# Mutating a minibinder against a BolA-like protein

The target is a BolA-like family protein from Francisellaceae: MTKEQLKSIIEDAFTNCKANVESDDNVHFNATIIADEFNEIKNRVKRQQLVYSKINQHILSGEVHAISMKVLGNNEI

The starting design is an 84-residue minibinder: GGGGVSMAEAVREAERFVRKLRESLGSIKDPEARESVASVASEVSKYIENRESITADFLVHLMKKWREALLDLVDSPDLIAFLQ

Structure prediction before any mutation:
């Protein structure tokens, strides 16, 4: 999966979402994700679980081997 | 090849991780932190059940990321020592 494909998947999954996705090998990714859903979810574990739930099919297909993420609400930028 | 963790080793580590999280639930005073620890244990167990669809590297990475996120929430000294 390209970083551009993963960016689009994440941005389509959330409201007013901006995702900066970087990868050198298109299987290990670093992402900064900002979206409105995280204005109401402050717990870091819940934030990360919600992102994983949106990309779970791409994890189970082997397209994503690892993702390090920083997850913020739009009210935190 | 050499140098990586086998799936069998990753699964054993993940099972130990899940067991420790579940054993620690009674020592966590904050209900939100307790719920988060329980839900992480359930999520890791789901990936253990689906091990044929993931890599050992993913499972190790997942546990590393959950250790980091849980350290921000928990205040139990025993669990903190385990997560570090």
């Amino acid at each position: 999966m390209t970083k551009e494909q993963l960016k689009s998947i994440i941005e389509d999954a959330f409201t007013n979402c901006k995702a900066n996705v970087e990868s050198d090998d298109n299987v290990h990714f670093n992402a900064t994700i900002i979206a409105d859903e995280f204005n109401e979810i402050k717990n870091r574990v819940k934030r990360q679980q919600l992102v994983y739930s949106k990309i779970n099919q791409h994890i189970l297909s082997g397209e994503v081997h690892a993702i390090s993420m920083k997850v913020l609400g739009n009210n935190e930028i | 090849g050499g140098g990586g963790v086998s799936m069998a080793e990753a699964v054993r580590e993940a099972e130990r991780f899940v067991r420790k999280l579940r054993e620690s639930l009674g020592s966590i005073k904050d209900p939100e932190a307790r719920e988060s620890v329980a839900s992480v244990a359930s999520e890791v167990s789901k990936y253990i059940e689906n091990r044929e669809s993931i890599t050992a590297d993913f499972l190790v990475h997942l546990m590393k990321k959950w250790r980091e996120a849980l350290l921000d929430l928990v205040d139990s000294p025993d669990l903190i020592a385990f997560l570090q």

The binder presents its second and third helices to the target. The target's side of the site includes a helical stretch bearing Arg44, Val45, Lys46, Gln49, Tyr52, Ile59 and Leu60, loop residues such as Asn43 and His65, and a strand running from Ala66 to Met69.

Every structure and outcome here comes from computation, and none has been confirmed by experiment. Each variant is made from the best design so far and compared with it. Mutated residues always belong to the binder.

## Glu32 to Arg

Changing Glu32 to Arg reduces predicted binding. In the starting design, this glutamate in helix 2 forms a hydrogen bond with target Asn43 and a salt bridge with target Lys46. Arginine would put a positive charge beside that lysine, but the variant's placement on the target is too uncertain to confirm a cause. Glu32 stays.

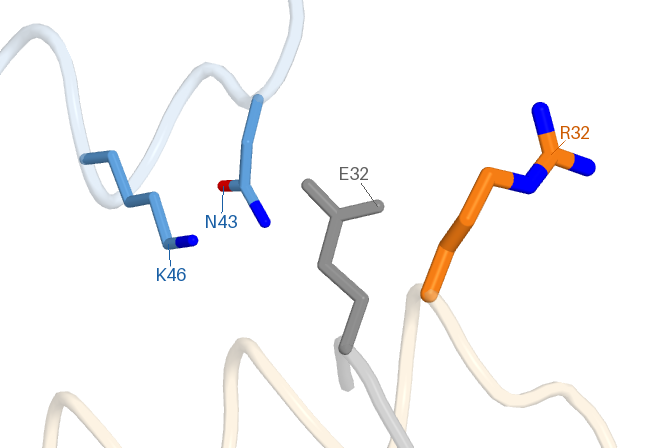
Glu32 to Arg near target Asn43 and Lys46, with the old side chain in gray, the new one in orange and target residues in blue. Throughout, dashed lines are the polar contacts of just the one model drawn; the text goes by what most predictions agree on, which may be fewer bonds.

## Lys65 to Glu

With Lys65 changed to Glu, predicted binding is greatly improved. Both side chains reach from helix 3 to lie against target Ser68 and hydrogen-bond with it, while binder Val40 gains contact with target Val45. These similar contacts hardly explain so large an effect. Removing a positive charge may suit a site that carries Arg44 and Lys46. This variant becomes the best design so far.

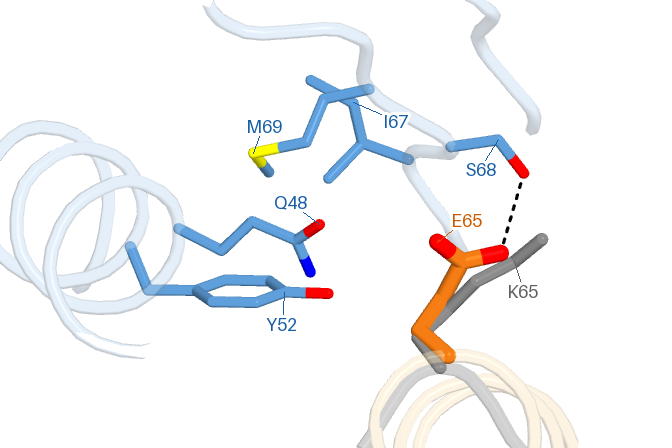
Lys65 to Glu, with target Gln48, Tyr52, Ile67, Ser68 and Met69.

## Tyr47 to Ser

Replacing Tyr47 with Ser reduces predicted binding. The tyrosine, in helix 2, rests against target Ile59 and Leu60 and hydrogen-bonds to target Asn56. Serine makes no lasting contact with the target. It keeps a hydroxyl but is probably too short to reach this patch, and the mutation is dropped.

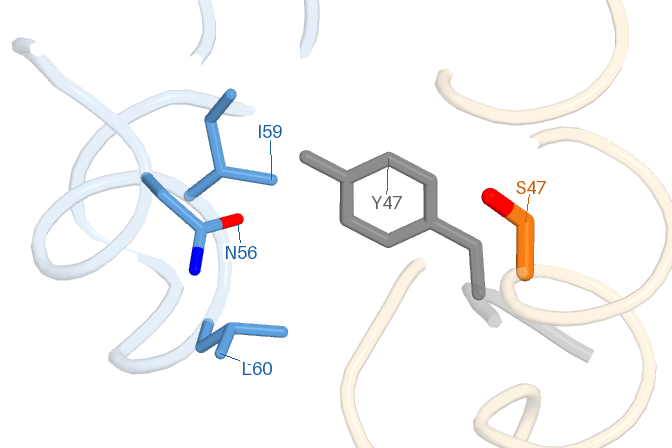
Tyr47 to Ser, with target Asn56, Ile59 and Leu60.

## Phe58 to Tyr

Predicted binding is sharply reduced when Phe58 becomes Tyr. The phenylalanine, in helix 3, touches target Ile59 and His65, and its backbone hydrogen-bonds to the backbone of that histidine. Tyrosine retains only the Ile59 contact, and binder Tyr47 and Ser53 lose touch with target Leu60. The added hydroxyl may not fit here, shifting the neighboring interface. Phe58 is retained.

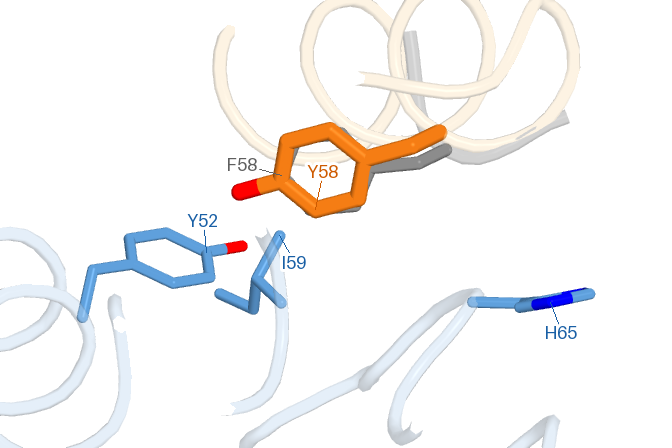
Phe58 to Tyr, with target Tyr52, Ile59 and His65.

## Asp57 to Gln

The Asp57 to Gln variant shows reduced predicted binding. Aspartate in helix 3 hydrogen-bonds to target His28, whereas the longer, neutral glutamine loses that bond and only grazes target His65. A carboxylate seems the better partner for His28, and Asp57 stays.

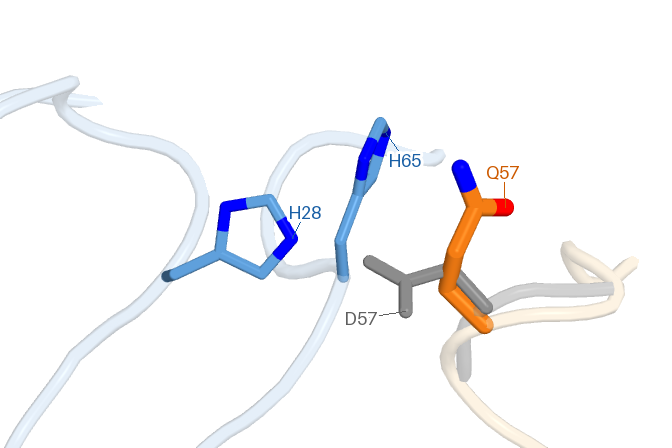
Asp57 to Gln, with target His28 and His65.

## Glu65 to Leu

Putting Leu in place of Glu65 reduces predicted binding. Leucine gives up the hydrogen bond to target Ser68 and settles against target Gln48, Tyr52 and Met69. The backbone bond between binder Phe58 and target His65 also disappears. The new packing apparently cannot make up for losing a polar group, so the glutamate remains.

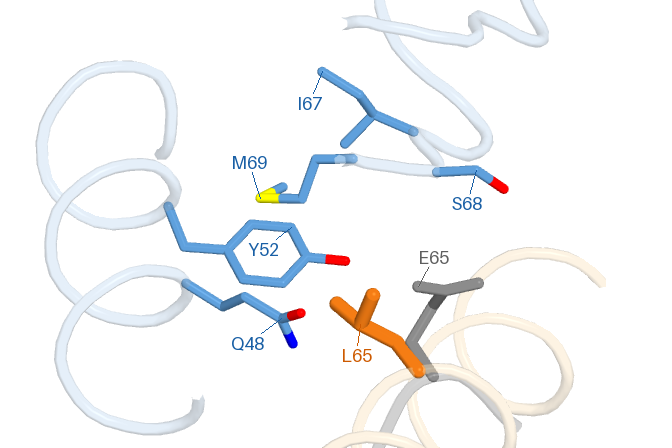
Glu65 to Leu, with target Gln48, Tyr52, Ile67, Ser68 and Met69.

## Glu43 to Tyr

When Glu43 is changed to Tyr, predicted binding is reduced. The glutamate in helix 2 only brushes target Gln49 and Tyr52. Tyrosine makes fuller contact with Gln49, but binder Ser39 loses its backbone hydrogen bond to that residue and binder Trp66 leaves target Val45. The ring may crowd its neighbors, and it is not kept.

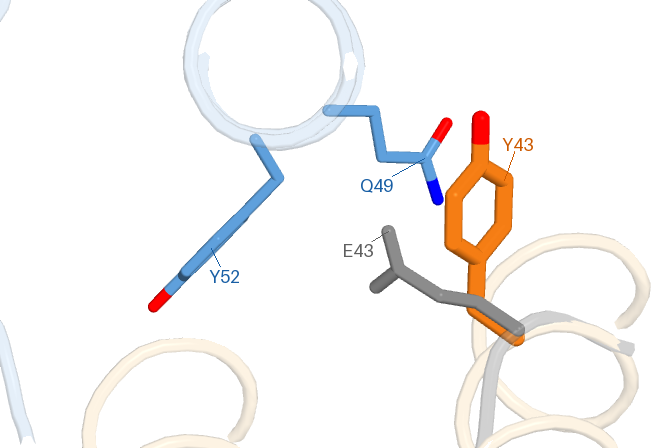
Glu43 to Tyr, with target Gln49 and Tyr52.

## Ala69 to Gly

Changing Ala69 to Gly leaves predicted binding essentially unchanged. The alanine's methyl group, in helix 3, sits against target Arg44, while glycine makes only glancing contact with Arg44 and Val45. Gains elsewhere, including a salt bridge from binder Glu35 to target Lys46, may offset the losses. The Ser39 backbone bond vanishes here too, so its loss alone need not be costly. Ala69 stays.

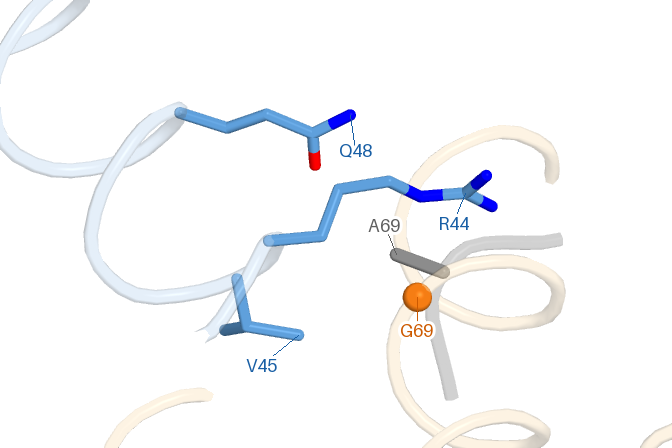
Ala69 to Gly, with target Arg44, Val45 and Gln48.

## His61 to Phe

Mutating His61 to Phe reduces predicted binding. From helix 3, histidine lies along the target strand at Ala66, Ile67 and Ser68 and hydrogen-bonds to the Ile67 backbone. Phenylalanine touches only Ala66. An exposed strand edge offers backbone groups for hydrogen bonding, which a hydrocarbon ring cannot satisfy. That probably explains the result, and the mutation is discarded.

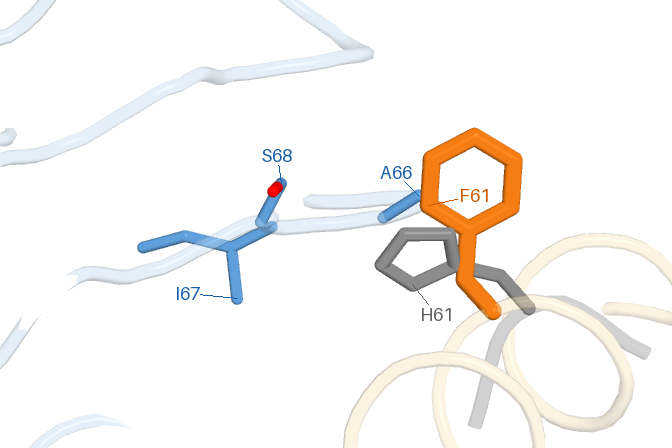
His61 to Phe, with target Ala66, Ile67 and Ser68.

## Ile54 to Tyr

For Ile54 to Tyr, predicted binding is reduced. This loop isoleucine lightly touches target Ile59 and Leu60. Tyrosine engages both more closely and hydrogen-bonds to target Asn56, but binder Tyr47 loses its own bond to Asn56. The two tyrosines may be competing for one patch, a reminder that a new contact can cost an existing one. Ile54 is retained.

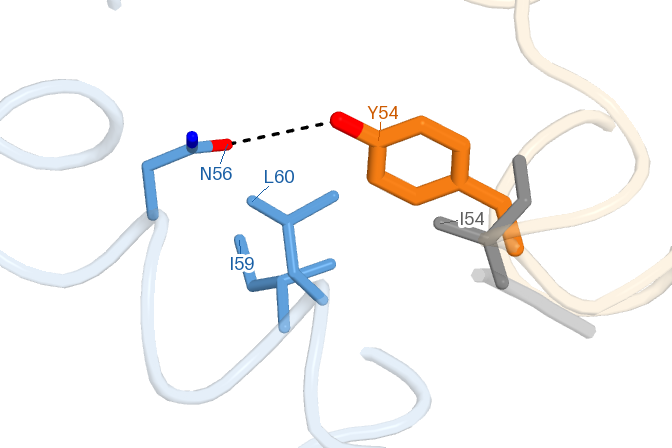
Ile54 to Tyr, with target Asn56, Ile59 and Leu60.

## Tyr47 to Ile

Substituting Ile for Tyr47 reduces predicted binding. Like serine, isoleucine fails to hold any contact with the target, giving up Asn56, Ile59 and Leu60. Since neither a small polar side chain nor a branched hydrophobic one will do, the reach of the aromatic ring is probably what matters. Tyr47 stays.

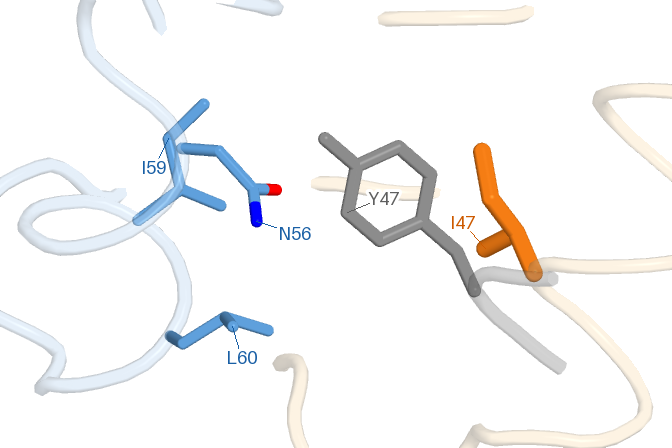
Tyr47 to Ile, with target Asn56, Ile59 and Leu60.

## Glu32 to Ile

Predicted binding is reduced by changing Glu32 to Ile. In the best design so far, the glutamate hydrogen-bonds to target Asn43, which isoleucine merely skims. Neither isoleucine nor arginine has a side chain that accepts hydrogen bonds, suggesting that this position needs an acceptor. The glutamate is kept.

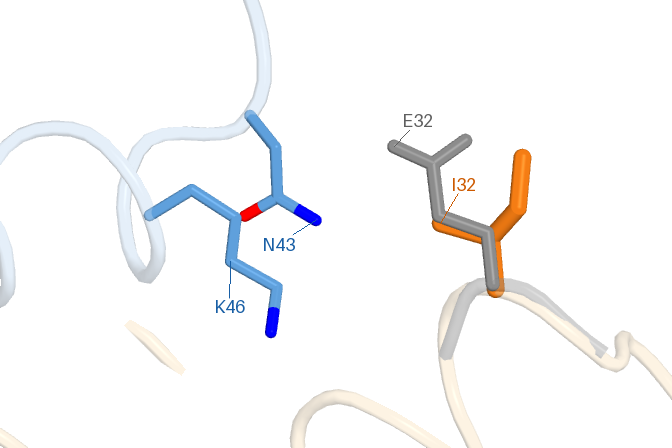
Glu32 to Ile, with target Asn43 and Lys46.

## Glu65 to Gln

With Gln replacing Glu65, predicted binding is about the same. Glutamine leaves target Ser68, instead touching target Gln48 and hydrogen-bonding to target Tyr52. A negative charge therefore seems unnecessary. Taken together, lysine, leucine, glutamate and glutamine suggest a preference for a polar side chain without positive charge. Glu65 remains.

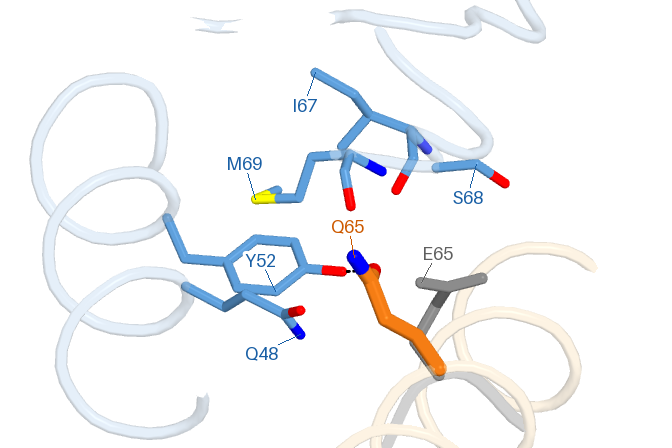
Glu65 to Gln, with target Gln48, Tyr52, Ile67, Ser68 and Met69.

## His61 to Asn

Changing His61 to Asn improves predicted binding. Asparagine preserves the contact with target Ala66 and the hydrogen bond to the target Ile67 backbone, and adds a bond to target Ser68. Binder Glu65 also gains a hydrogen bond to the backbone of target Met69. A compact amide appears to match the strand edge better than either ring. This variant is now the best design so far.

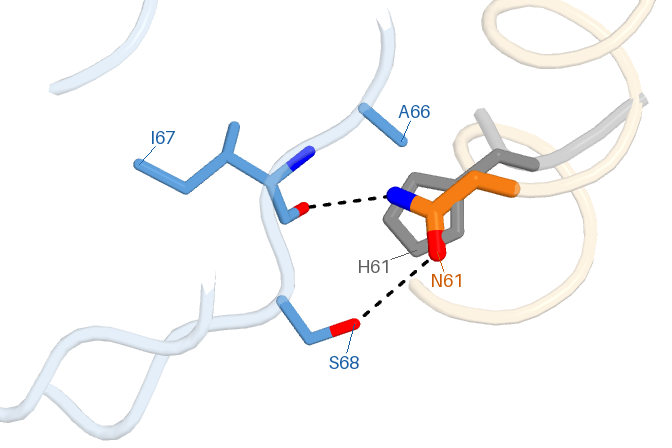
His61 to Asn, with target Ala66, Ile67 and Ser68.

## Asp57 to Asn

Swapping Asp57 for Asn reduces predicted binding. Asparagine is nearly the same size as aspartate, yet like glutamine it loses the hydrogen bond to target His28 and is left brushing target His65. This points to the charged carboxylate, more than side-chain length, as the useful feature. Asp57 stays.

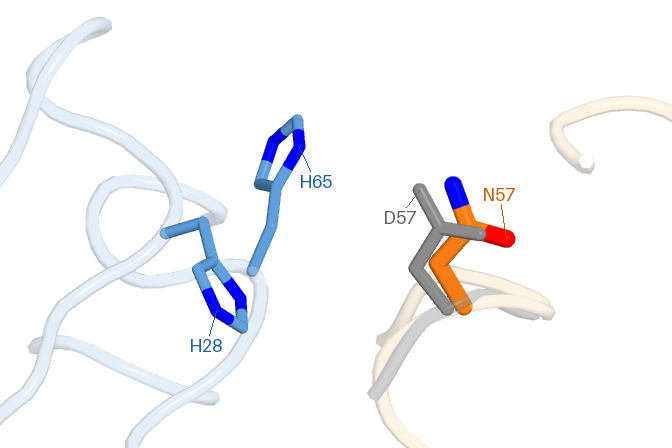
Asp57 to Asn, with target His28 and His65.

## Ser36 to Ala

Once Ser36 becomes Ala, predicted binding is reduced. Both residues sit against target Val45 from helix 2, but only serine hydrogen-bonds to target Asn43. Because the mutation removes just the hydroxyl and other contacts hold, that bond is the likely cause. Ser36 is retained.

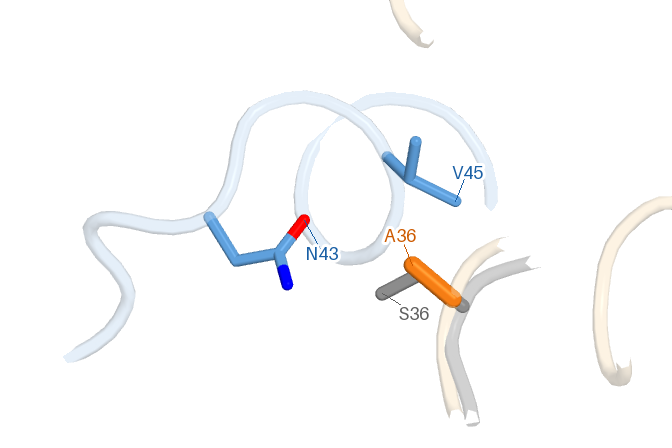
Ser36 to Ala, with target Asn43 and Val45.

## Asn50 to Ala, Glu52 to Gly, Leu62 to Phe and Trp66 to Met

Changing Asn50 to Ala, Glu52 to Gly, Leu62 to Phe and Trp66 to Met together greatly improves predicted binding. In helix 3, Phe62 lies against target Tyr52, as leucine did. Trp66 spanned target Val45, Gln48, Gln49 and Tyr52, whereas the slimmer methionine touches only Gln48. Ala50, in helix 2, grazes target Leu60 where asparagine had no stable contact, and loop position 52 has none before or after.

Elsewhere, binder Ile54 closes onto target Ile59 and Leu60, and binder Ala69 meets target Val45. Binder Val40 leaves Val45, and the hydrogen bonds from binder Tyr47 to target Asn56 and from binder Asn61 to target Ser68 are lost. Redistributing bulk may let the helices seat better, but no single mutation can be credited. All four are kept.

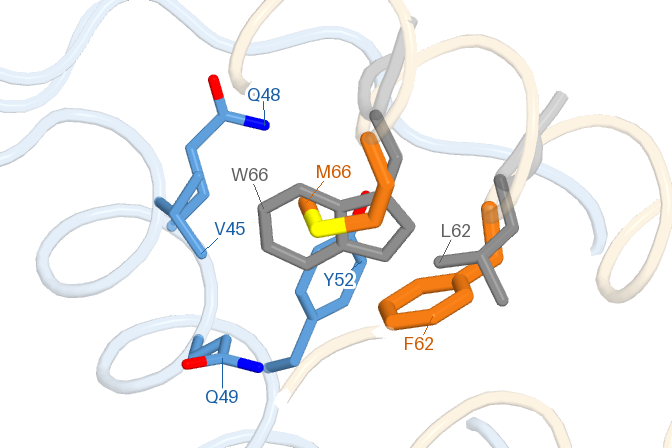
Trp66 to Met and Leu62 to Phe, with target Val45, Gln48, Gln49 and Tyr52.

## The final design

The best design overall has this sequence: GGGGVSMAEAVREAERFVRKLRESLGSIKDPEARESVASVASEVSKYIEARGSITADFLVNFMKEMREALLDLVDSPDLIAFLQ

It carries Asn50 to Ala, Glu52 to Gly, His61 to Asn, Leu62 to Phe, Lys65 to Glu and Trp66 to Met. Its predicted binding is greatly improved over the start, and the interface is modelled with confidence.

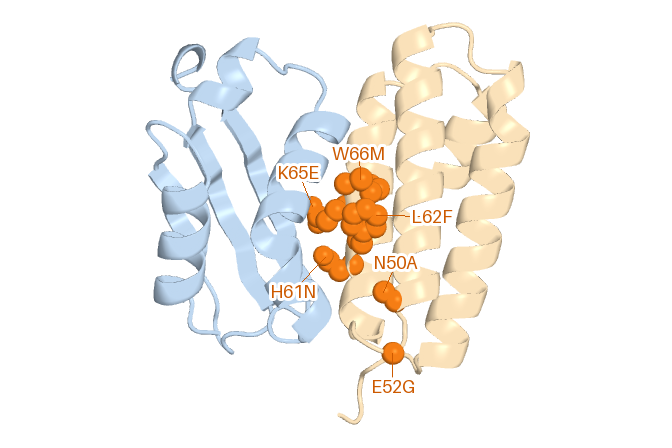
The final complex, with the target in pale blue, the binder in pale orange and side chains that differ from the start as orange spheres.

## What this target wants from a binder

Around target Tyr52, Ile59 and Leu60, the predictions favor closely fitted hydrophobic side chains, supplied by binder Ile54, Phe58 and Phe62. Tyr47 is preferred to smaller residues, although its contacts are not prominent in the final model. Nearby, binder Met66 meets target Gln48, and binder Ala69, Leu70 and Leu73 cover target Val45.

Along the target strand, the predictions favor a compact hydrogen-bonding residue at binder position 61, best of all Asn, and Glu or Gln at binder position 65. Binder Asp57 suits target His28, and binder Glu32 and Ser36 suit target Asn43. Binder Glu68 and Asp72 form salt bridges with target Arg44, though neither is tested by mutation.

The predictions disfavor positive charge at binder positions 32 and 65, nonpolar replacements at 32, 36, 61 and 65, and neutral amides at 57. They also argue against tyrosine at binder positions 43 and 54 and especially at 58, where a single added hydroxyl carries a large predicted cost.